Scientist: The target is 6-phosphogluconate dehydrogenase from Actinomycetes, with this sequence: MSTMNMHIGLIGLGKMGASMRTRLRENGVEVTGYDRNADVTDVATLQDLVDALPSPKAVWVMVPSGAITKAVITEVGELLGTGDLVIDGGNSRFSDDFVHAALLAEKGIDYIDAGVSGGV

The starting minibinder is: SEEERLKRRLREIEAETERLIREIESEEIRHRLRILRAFVRAALEFEDPEQLKVKVDFFAAILADLVERERERRR

Structure prediction before any mutation:
């Protein structure tokens, strides 16, 4: 593609997230990853992750669904702004998606829940 | 094999994403399709069927959402 560089944030560097970071980089995508585990993280804080990204910022959340995902969405929503995008890979329940989307919408942040539910 | 079937599904998603990138009128949706394309291409390098299945389901849902957003914008 003619886009020179894509630079995205990836939150959650467990086995799947870390593997995805590697594959994205091998495909020419610049990735800054954040995880609480210092052994795998690219940056020390979520603020550092957001600061590293060009606007409009795109952040992909790959942490376990439920309370962890909600906590991450809340925190990243405080750091992102209008026009930014959060993609939630945590397979959240529909009712949680509605809450996540509403929280982010207050700040002009778009939310895509990529959990199982494709159209029929 | 299951791996082969799932990679075939990922390649189908990639092909449809590529087509839509050329055809979609909205630059916002096109940008998101380009992000999706990058993720699908990276996922094709996985070999574990469990990881591949999760990614197929995940990317199919994103693609369907983006297609639906384009339909709504045209109304």

Colleague: Nothing here is measured in a lab; structures and outcomes alike are computed predictions.

Scientist: How does the binder mutation I35V affect predicted recognition of the target?

Colleague: Recognition is predicted to suffer. I35, in the binder's second helix, rests against the target's M6. Valine is one carbon shorter and may fill that hydrophobic spot less well, but the variant has no reliable placement on the target, so its contacts are unknown. We keep isoleucine.

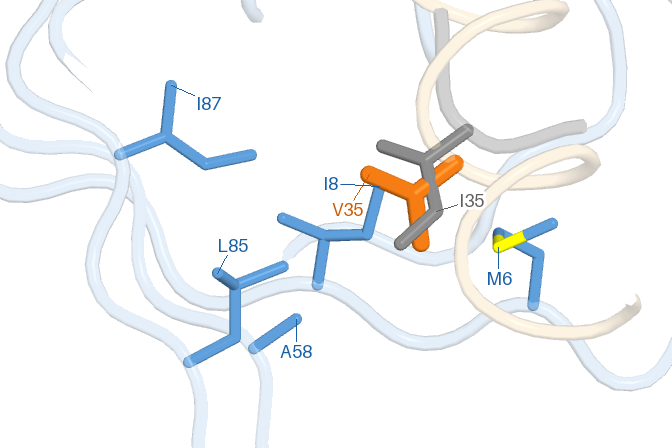
Binder mutation I35V near the target's M6, I8 and L85, with the old side chain in gray, the new one in orange and target residues in blue. Dashes in these pictures mark polar contacts in a single prediction; the text counts only contacts that most of the models share.

Scientist: After A38K and A42Q together, how well is the binder expected to bind?

Colleague: Probably less well than before. Both alanines are in the second helix: A38 grazes the target's M6, L24 and V29, while A42 sits against its R23 and L24. Long polar side chains may be hard to accommodate there, but the modelled complex is too uncertain to show it, and neither mutation can be blamed individually. Both are dropped.

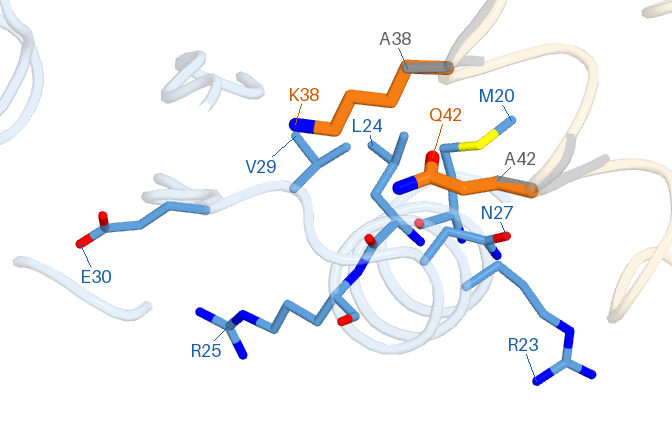
A38K and A42Q, with the variant laid onto the earlier design's pose, near the target's R23, L24 and V29.

Scientist: Should F58Q be considered a gain-of-binding variant?

Colleague: Yes, the predicted gain is large. F58, in the third helix, lies against the target's W60, G89 and A114. Glutamine leaves W60, stays against A114 and hydrogen-bonds to the G89 backbone. Elsewhere, binder F39 now reaches target L10, and binder Q51 reaches target M16. My inference is that a polar side chain suits this stretch of backbone and lets the helices settle better. This becomes the working design.

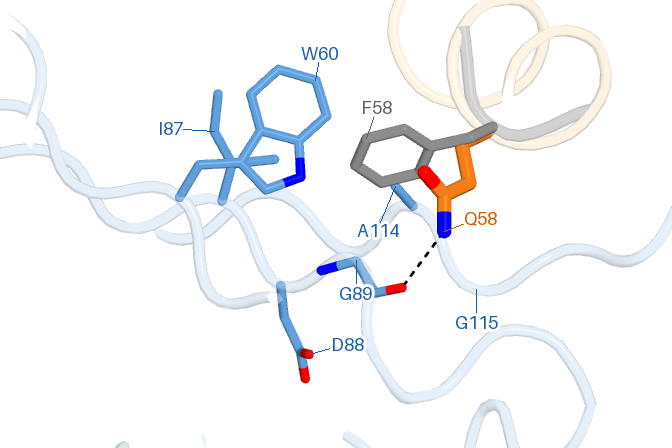
F58Q beside the target's W60, G89 and A114.

Scientist: Would one expect Q58M to bind less well than that working design?

Colleague: Yes, much weaker binding is predicted. Methionine loses the hydrogen bond to the target's G89 and touches W60, G89 and A114, just as phenylalanine does. It is close to glutamine in size, which suggests that the amide's polarity matters more than simply being slimmer than a ring. Q58 stays.

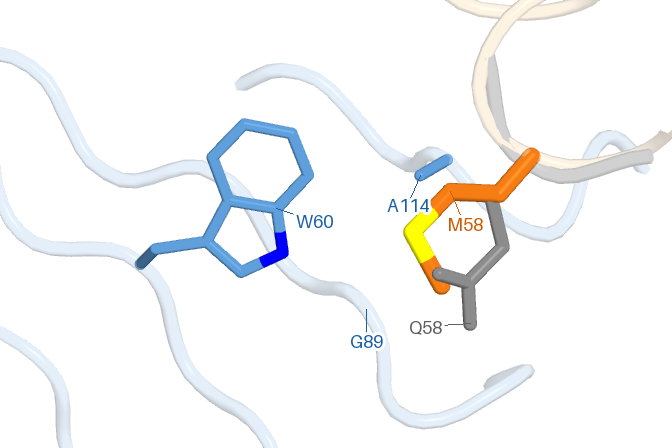
Q58M with the target's W60, G89 and A114.

Scientist: Weaker or stronger in the predictions: the binder with I35V and D57Y?

Colleague: Much weaker, as modelled. In the working design, I35 contacts the target's I8; valine touches both I8 and M6. On the third helix, D57 only brushes target S117, whereas tyrosine leans on V116. Binder R32 also gains a hydrogen bond to the target's G83 backbone. These added contacts don't explain the loss. I35V is already unfavorable in the starting design, but this step can't separate its effect from that of D57Y. Neither is kept.

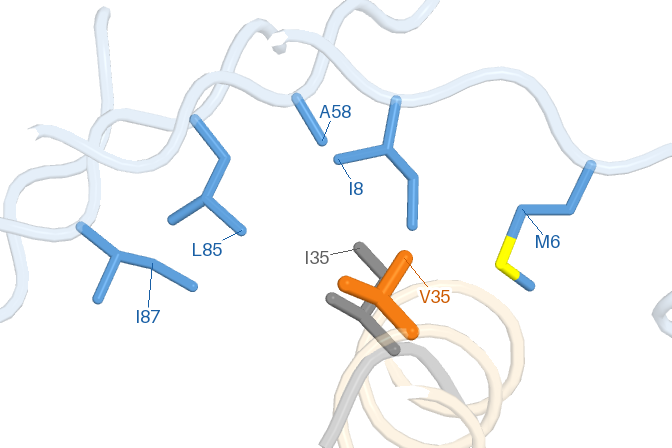
I35V, one of this step's mutations, near the target's M6, I8 and L85.

Scientist: Is predicted binding diminished in the R32L variant?

Colleague: Yes, it is diminished. R32, in the second helix, lies along the target's L85 and D110 and forms a salt bridge with D110. Leucine preserves only the L85 contact. Hydrophobic packing alone seems insufficient beside that carboxylate, so arginine stays.

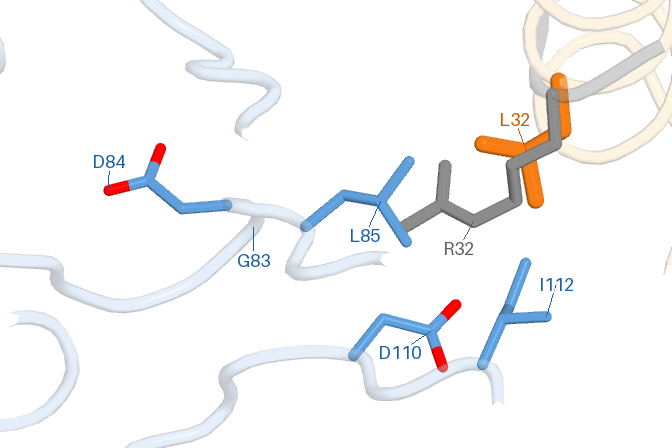
R32L next to the target's L85 and D110.

Scientist: Help me understand what I35V combined with R69M does to recognition.

Colleague: Predicted recognition suffers badly. Residue 35 trades the target's I8 for M6. R69, in the third helix, makes another salt bridge to target D110 and a hydrogen bond to the Y111 backbone. Methionine can make neither and finds no lasting contact. Either change could contribute, and the working design stands.

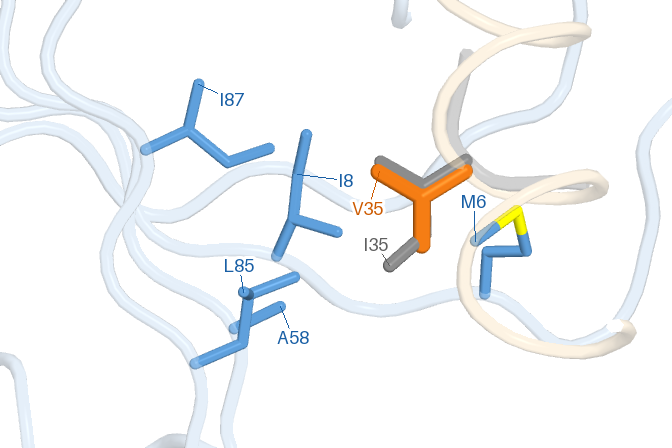
I35V, from the pair with R69M, among the target's M6, I8 and I87.

Scientist: With I35G and E45K, how well does the binder bind in the model?

Colleague: Probably far less well, and no dependable bound arrangement emerges. Glycine removes the side chain that meets the target's I8, and it tends to destabilize helices. E45, late in the second helix, lies against target R23 and close to E26. Lysine would relieve the like-charge pairing with E26 but create one with R23. The two mutations' effects can't be separated, and we keep neither.

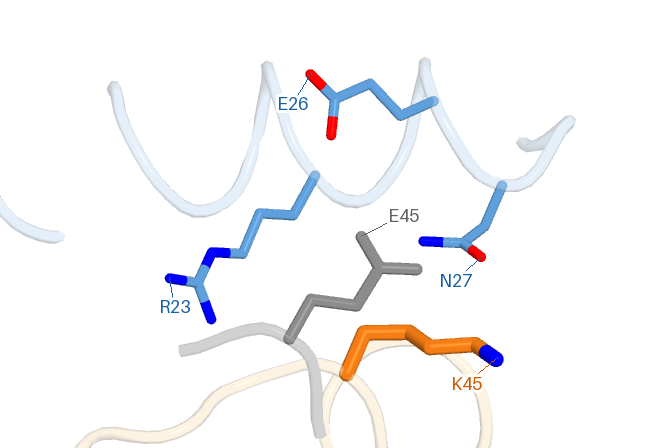
E45K near the target's R23, E26 and N27.

Scientist: Does I35L alone count as a gain-of-binding variant?

Colleague: No, it is predicted to lose a great deal. Leucine touches the target's M6 instead of I8. Binder D57 picks up target V116, but binder F39 loses target L10. Leucine and isoleucine have the same atoms with different branching, so this site appears sensitive to shape as well as hydrophobicity. I35 remains.

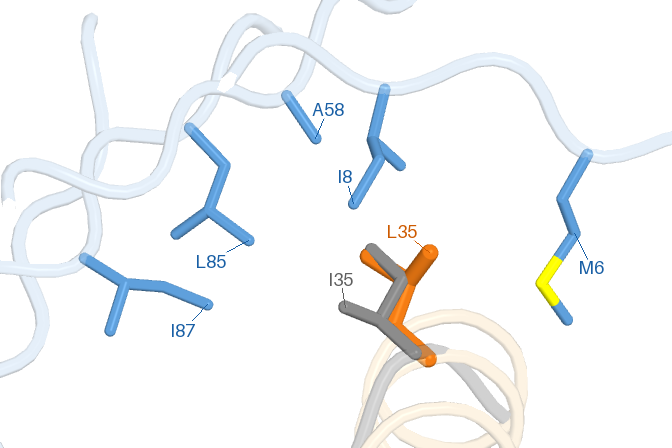
I35L beside the target's M6, I8 and L85.

Scientist: Would one expect R69E to bind less well than the working design?

Colleague: Yes, far weaker binding is predicted. Glutamate cannot replace arginine's salt bridge to the target's D110 or donate its hydrogen bond to the Y111 backbone. It would probably repel D110, though the variant's position on the target is too uncertain to confirm that. This single change supports keeping R69.

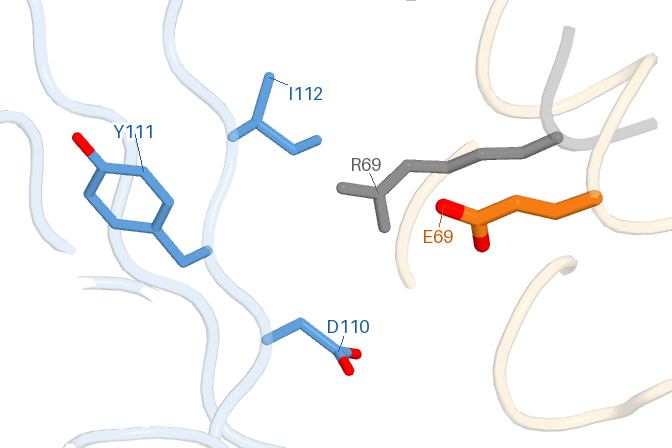
R69E near the target's D110, Y111 and I112.

Scientist: Is the binder with R32F and F46W predicted to be weaker or stronger?

Colleague: Weaker, by a wide predicted margin. F32 still lies against the target's L85 and D110, but the salt bridge is gone. F46, in the loop between the second and third helices, covers target M16, S19, M20 and R23. Tryptophan adds a hydrogen bond to S19 and keeps M20, but lets go of M16 and R23. Both sites give something up, so I can't assign the loss to one. The pair is discarded.

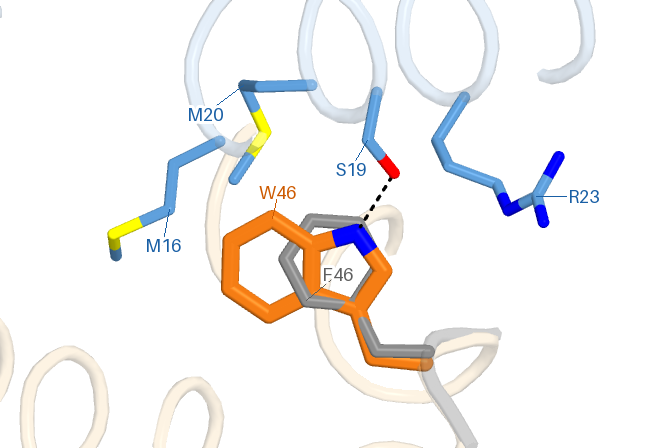
F46W against the target's M16, S19, M20 and R23.

Scientist: Does I62W diminish binding in the predictions?

Colleague: Yes, sharply. I62, in the third helix, nestles against the target's W60, I112 and A114. Tryptophan retains W60 and I112 and exchanges A114 for I87. The contacts alone don't account for so large a drop, but the bulky ring may keep the helix from seating well on these target strands. We keep I62.

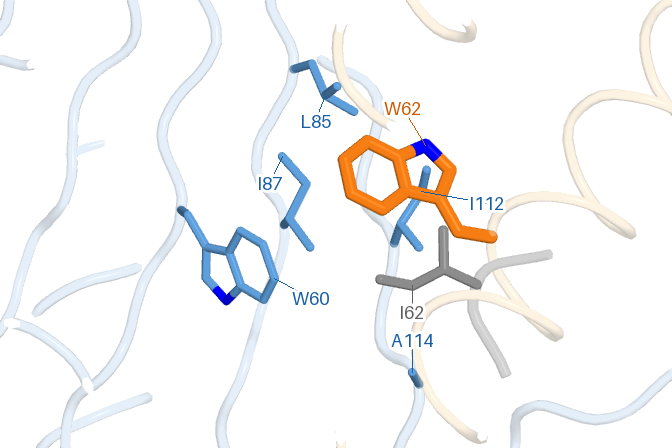
I62W among the target's W60, I87, I112 and A114.

Scientist: What effect do V54S and K55M have on how well the binder recognizes the target?

Colleague: Recognition is predicted to improve. In the third helix, V54 contacts the target's M16, and K55 contacts M16 and M20. The replacements only skim those same residues. Meanwhile, binder I35 gains target W60 and binder A42 gains target M20, although Q58 loses its hydrogen bond to the target's G89.

Perhaps a smaller residue at 54 and an uncharged one beside the target's methionines let the second helix settle closer, but neither mutation can claim the credit alone. That Q58 hydrogen bond also appears dispensable in this setting. Both mutations join F58Q in the working design.

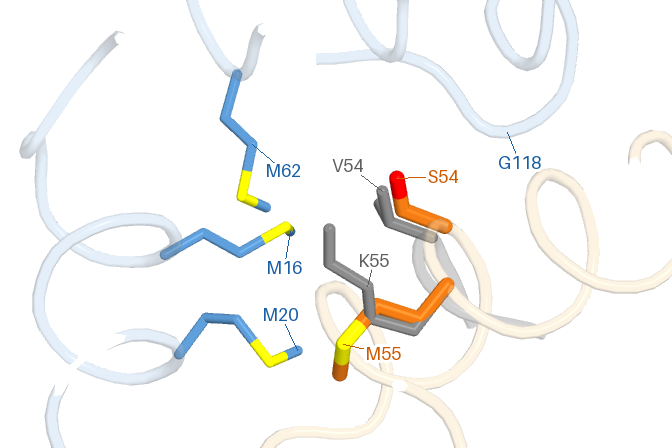
V54S and K55M near the target's M16 and M20.

Scientist: After R32H, how well is this binder predicted to bind?

Colleague: Probably about as well as before. Histidine keeps the contact with the target's L85 and replaces the D110 salt bridge with a hydrogen bond. Binder L66 gains target I112, while binder A42 loses target M20. Set beside the leucine result, this suggests that a polar link to D110 is what counts, even without a salt bridge. With no clear gain, R32 stays.

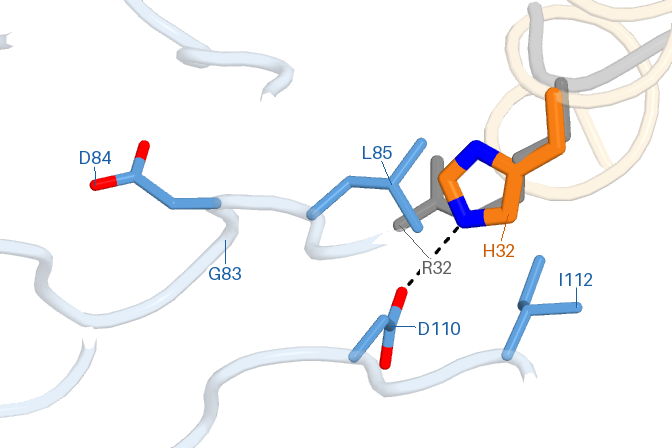
R32H beside the target's L85 and D110.

Scientist: Should I regard E45Q as a gain-of-binding variant?

Colleague: No, the predicted effect is neutral. Glutamate and glutamine both rest against the target's R23. The starting design has a salt bridge there, but the working design does not, which may be why removing the charge matters little. E45 is retained.

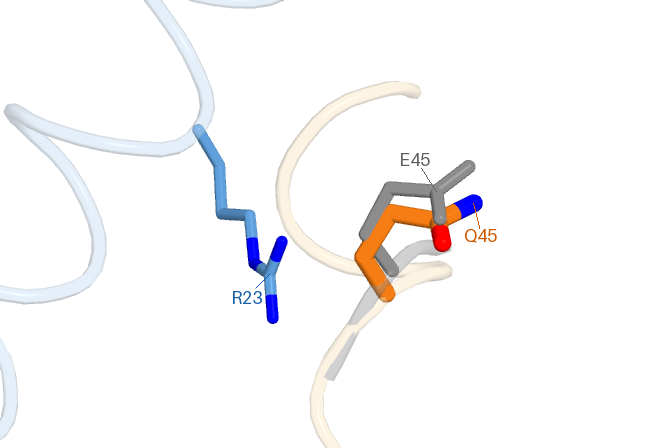
E45Q next to the target's R23.

Scientist: Would you expect E27F to bind less well than the working design?

Colleague: No, comparable binding is expected. Position 27 is in the second helix, and neither side chain holds a contact with the target. Binder I35 loses its contact with target I8, without evident cost. An aromatic ring seems to offer nothing without a surface to meet, so E27 stays.

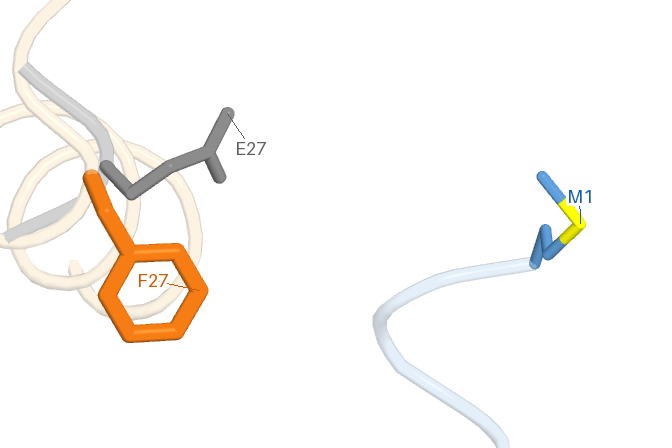
E27F with the target's M1.

Scientist: Weaker or stronger, as modelled: the binder with R37E?

Colleague: Neither. R37, also in the second helix, only glances off the target's T3, and glutamate makes no consistent contact. Reversing a charge is presumably tolerated here because it has no charged partner on the target. The working design is unchanged.

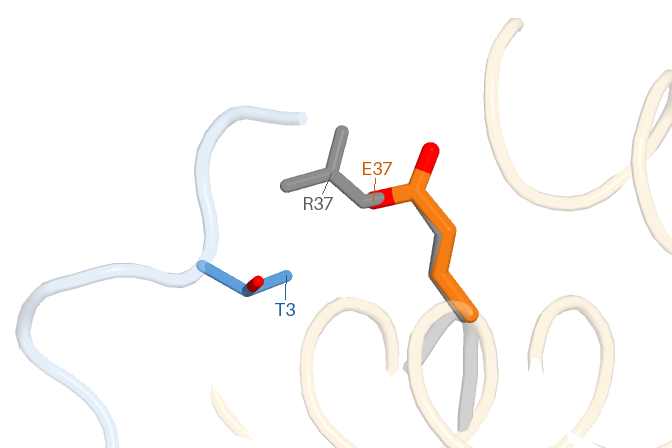
R37E near the target's T3.

Scientist: Which design comes out best overall?

Colleague: The one carrying V54S, K55M and F58Q. It is predicted to bind far better than the starting design, and its interface is modelled with confidence.

Its sequence is: SEEERLKRRLREIEAETERLIREIESEEIRHRLRILRAFVRAALEFEDPEQLKSMVDQFAAILADLVERERERRR

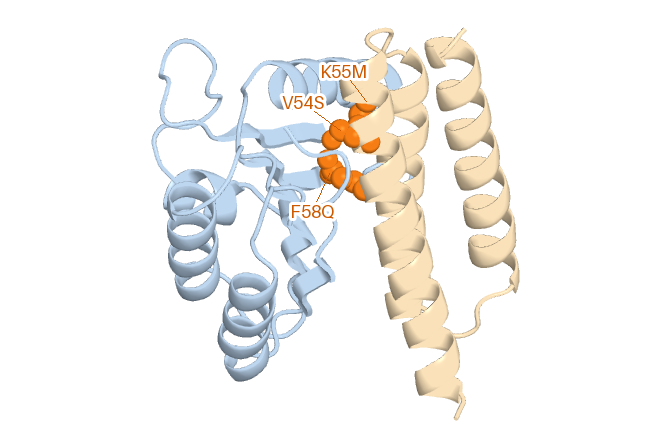
The final complex, with the target in pale blue, the binder in pale orange and the side chains that differ from the start as orange spheres.

Scientist: What does this target want from a binder, then?

Colleague: The predictions favor a closely fitted hydrophobic center. Binder I35 meets the target's M6, I8 and W60, and binder I62 meets its W60, I87, I112 and A114. F39 and F59 add aromatic packing on target W60, while A42 and F46 lie against the target helix around M20 and R23. Those four positions are never varied alone, so their exact requirements are less certain.

Around that center, the predictions favor glutamine at binder position 58 beside the target's G89, and serine with methionine at 54 and 55, as a pair. The target's D110 is best served by arginine at 69 and by a polar partner at 32, either arginine or histidine. Binder positions 27, 37 and 45 tolerate the single substitutions tried.

The predictions argue against valine or leucine at 35, tryptophan at 62, phenylalanine or methionine at 58, leucine at 32, a negative charge at 69, and long polar side chains at 38 and 42 together.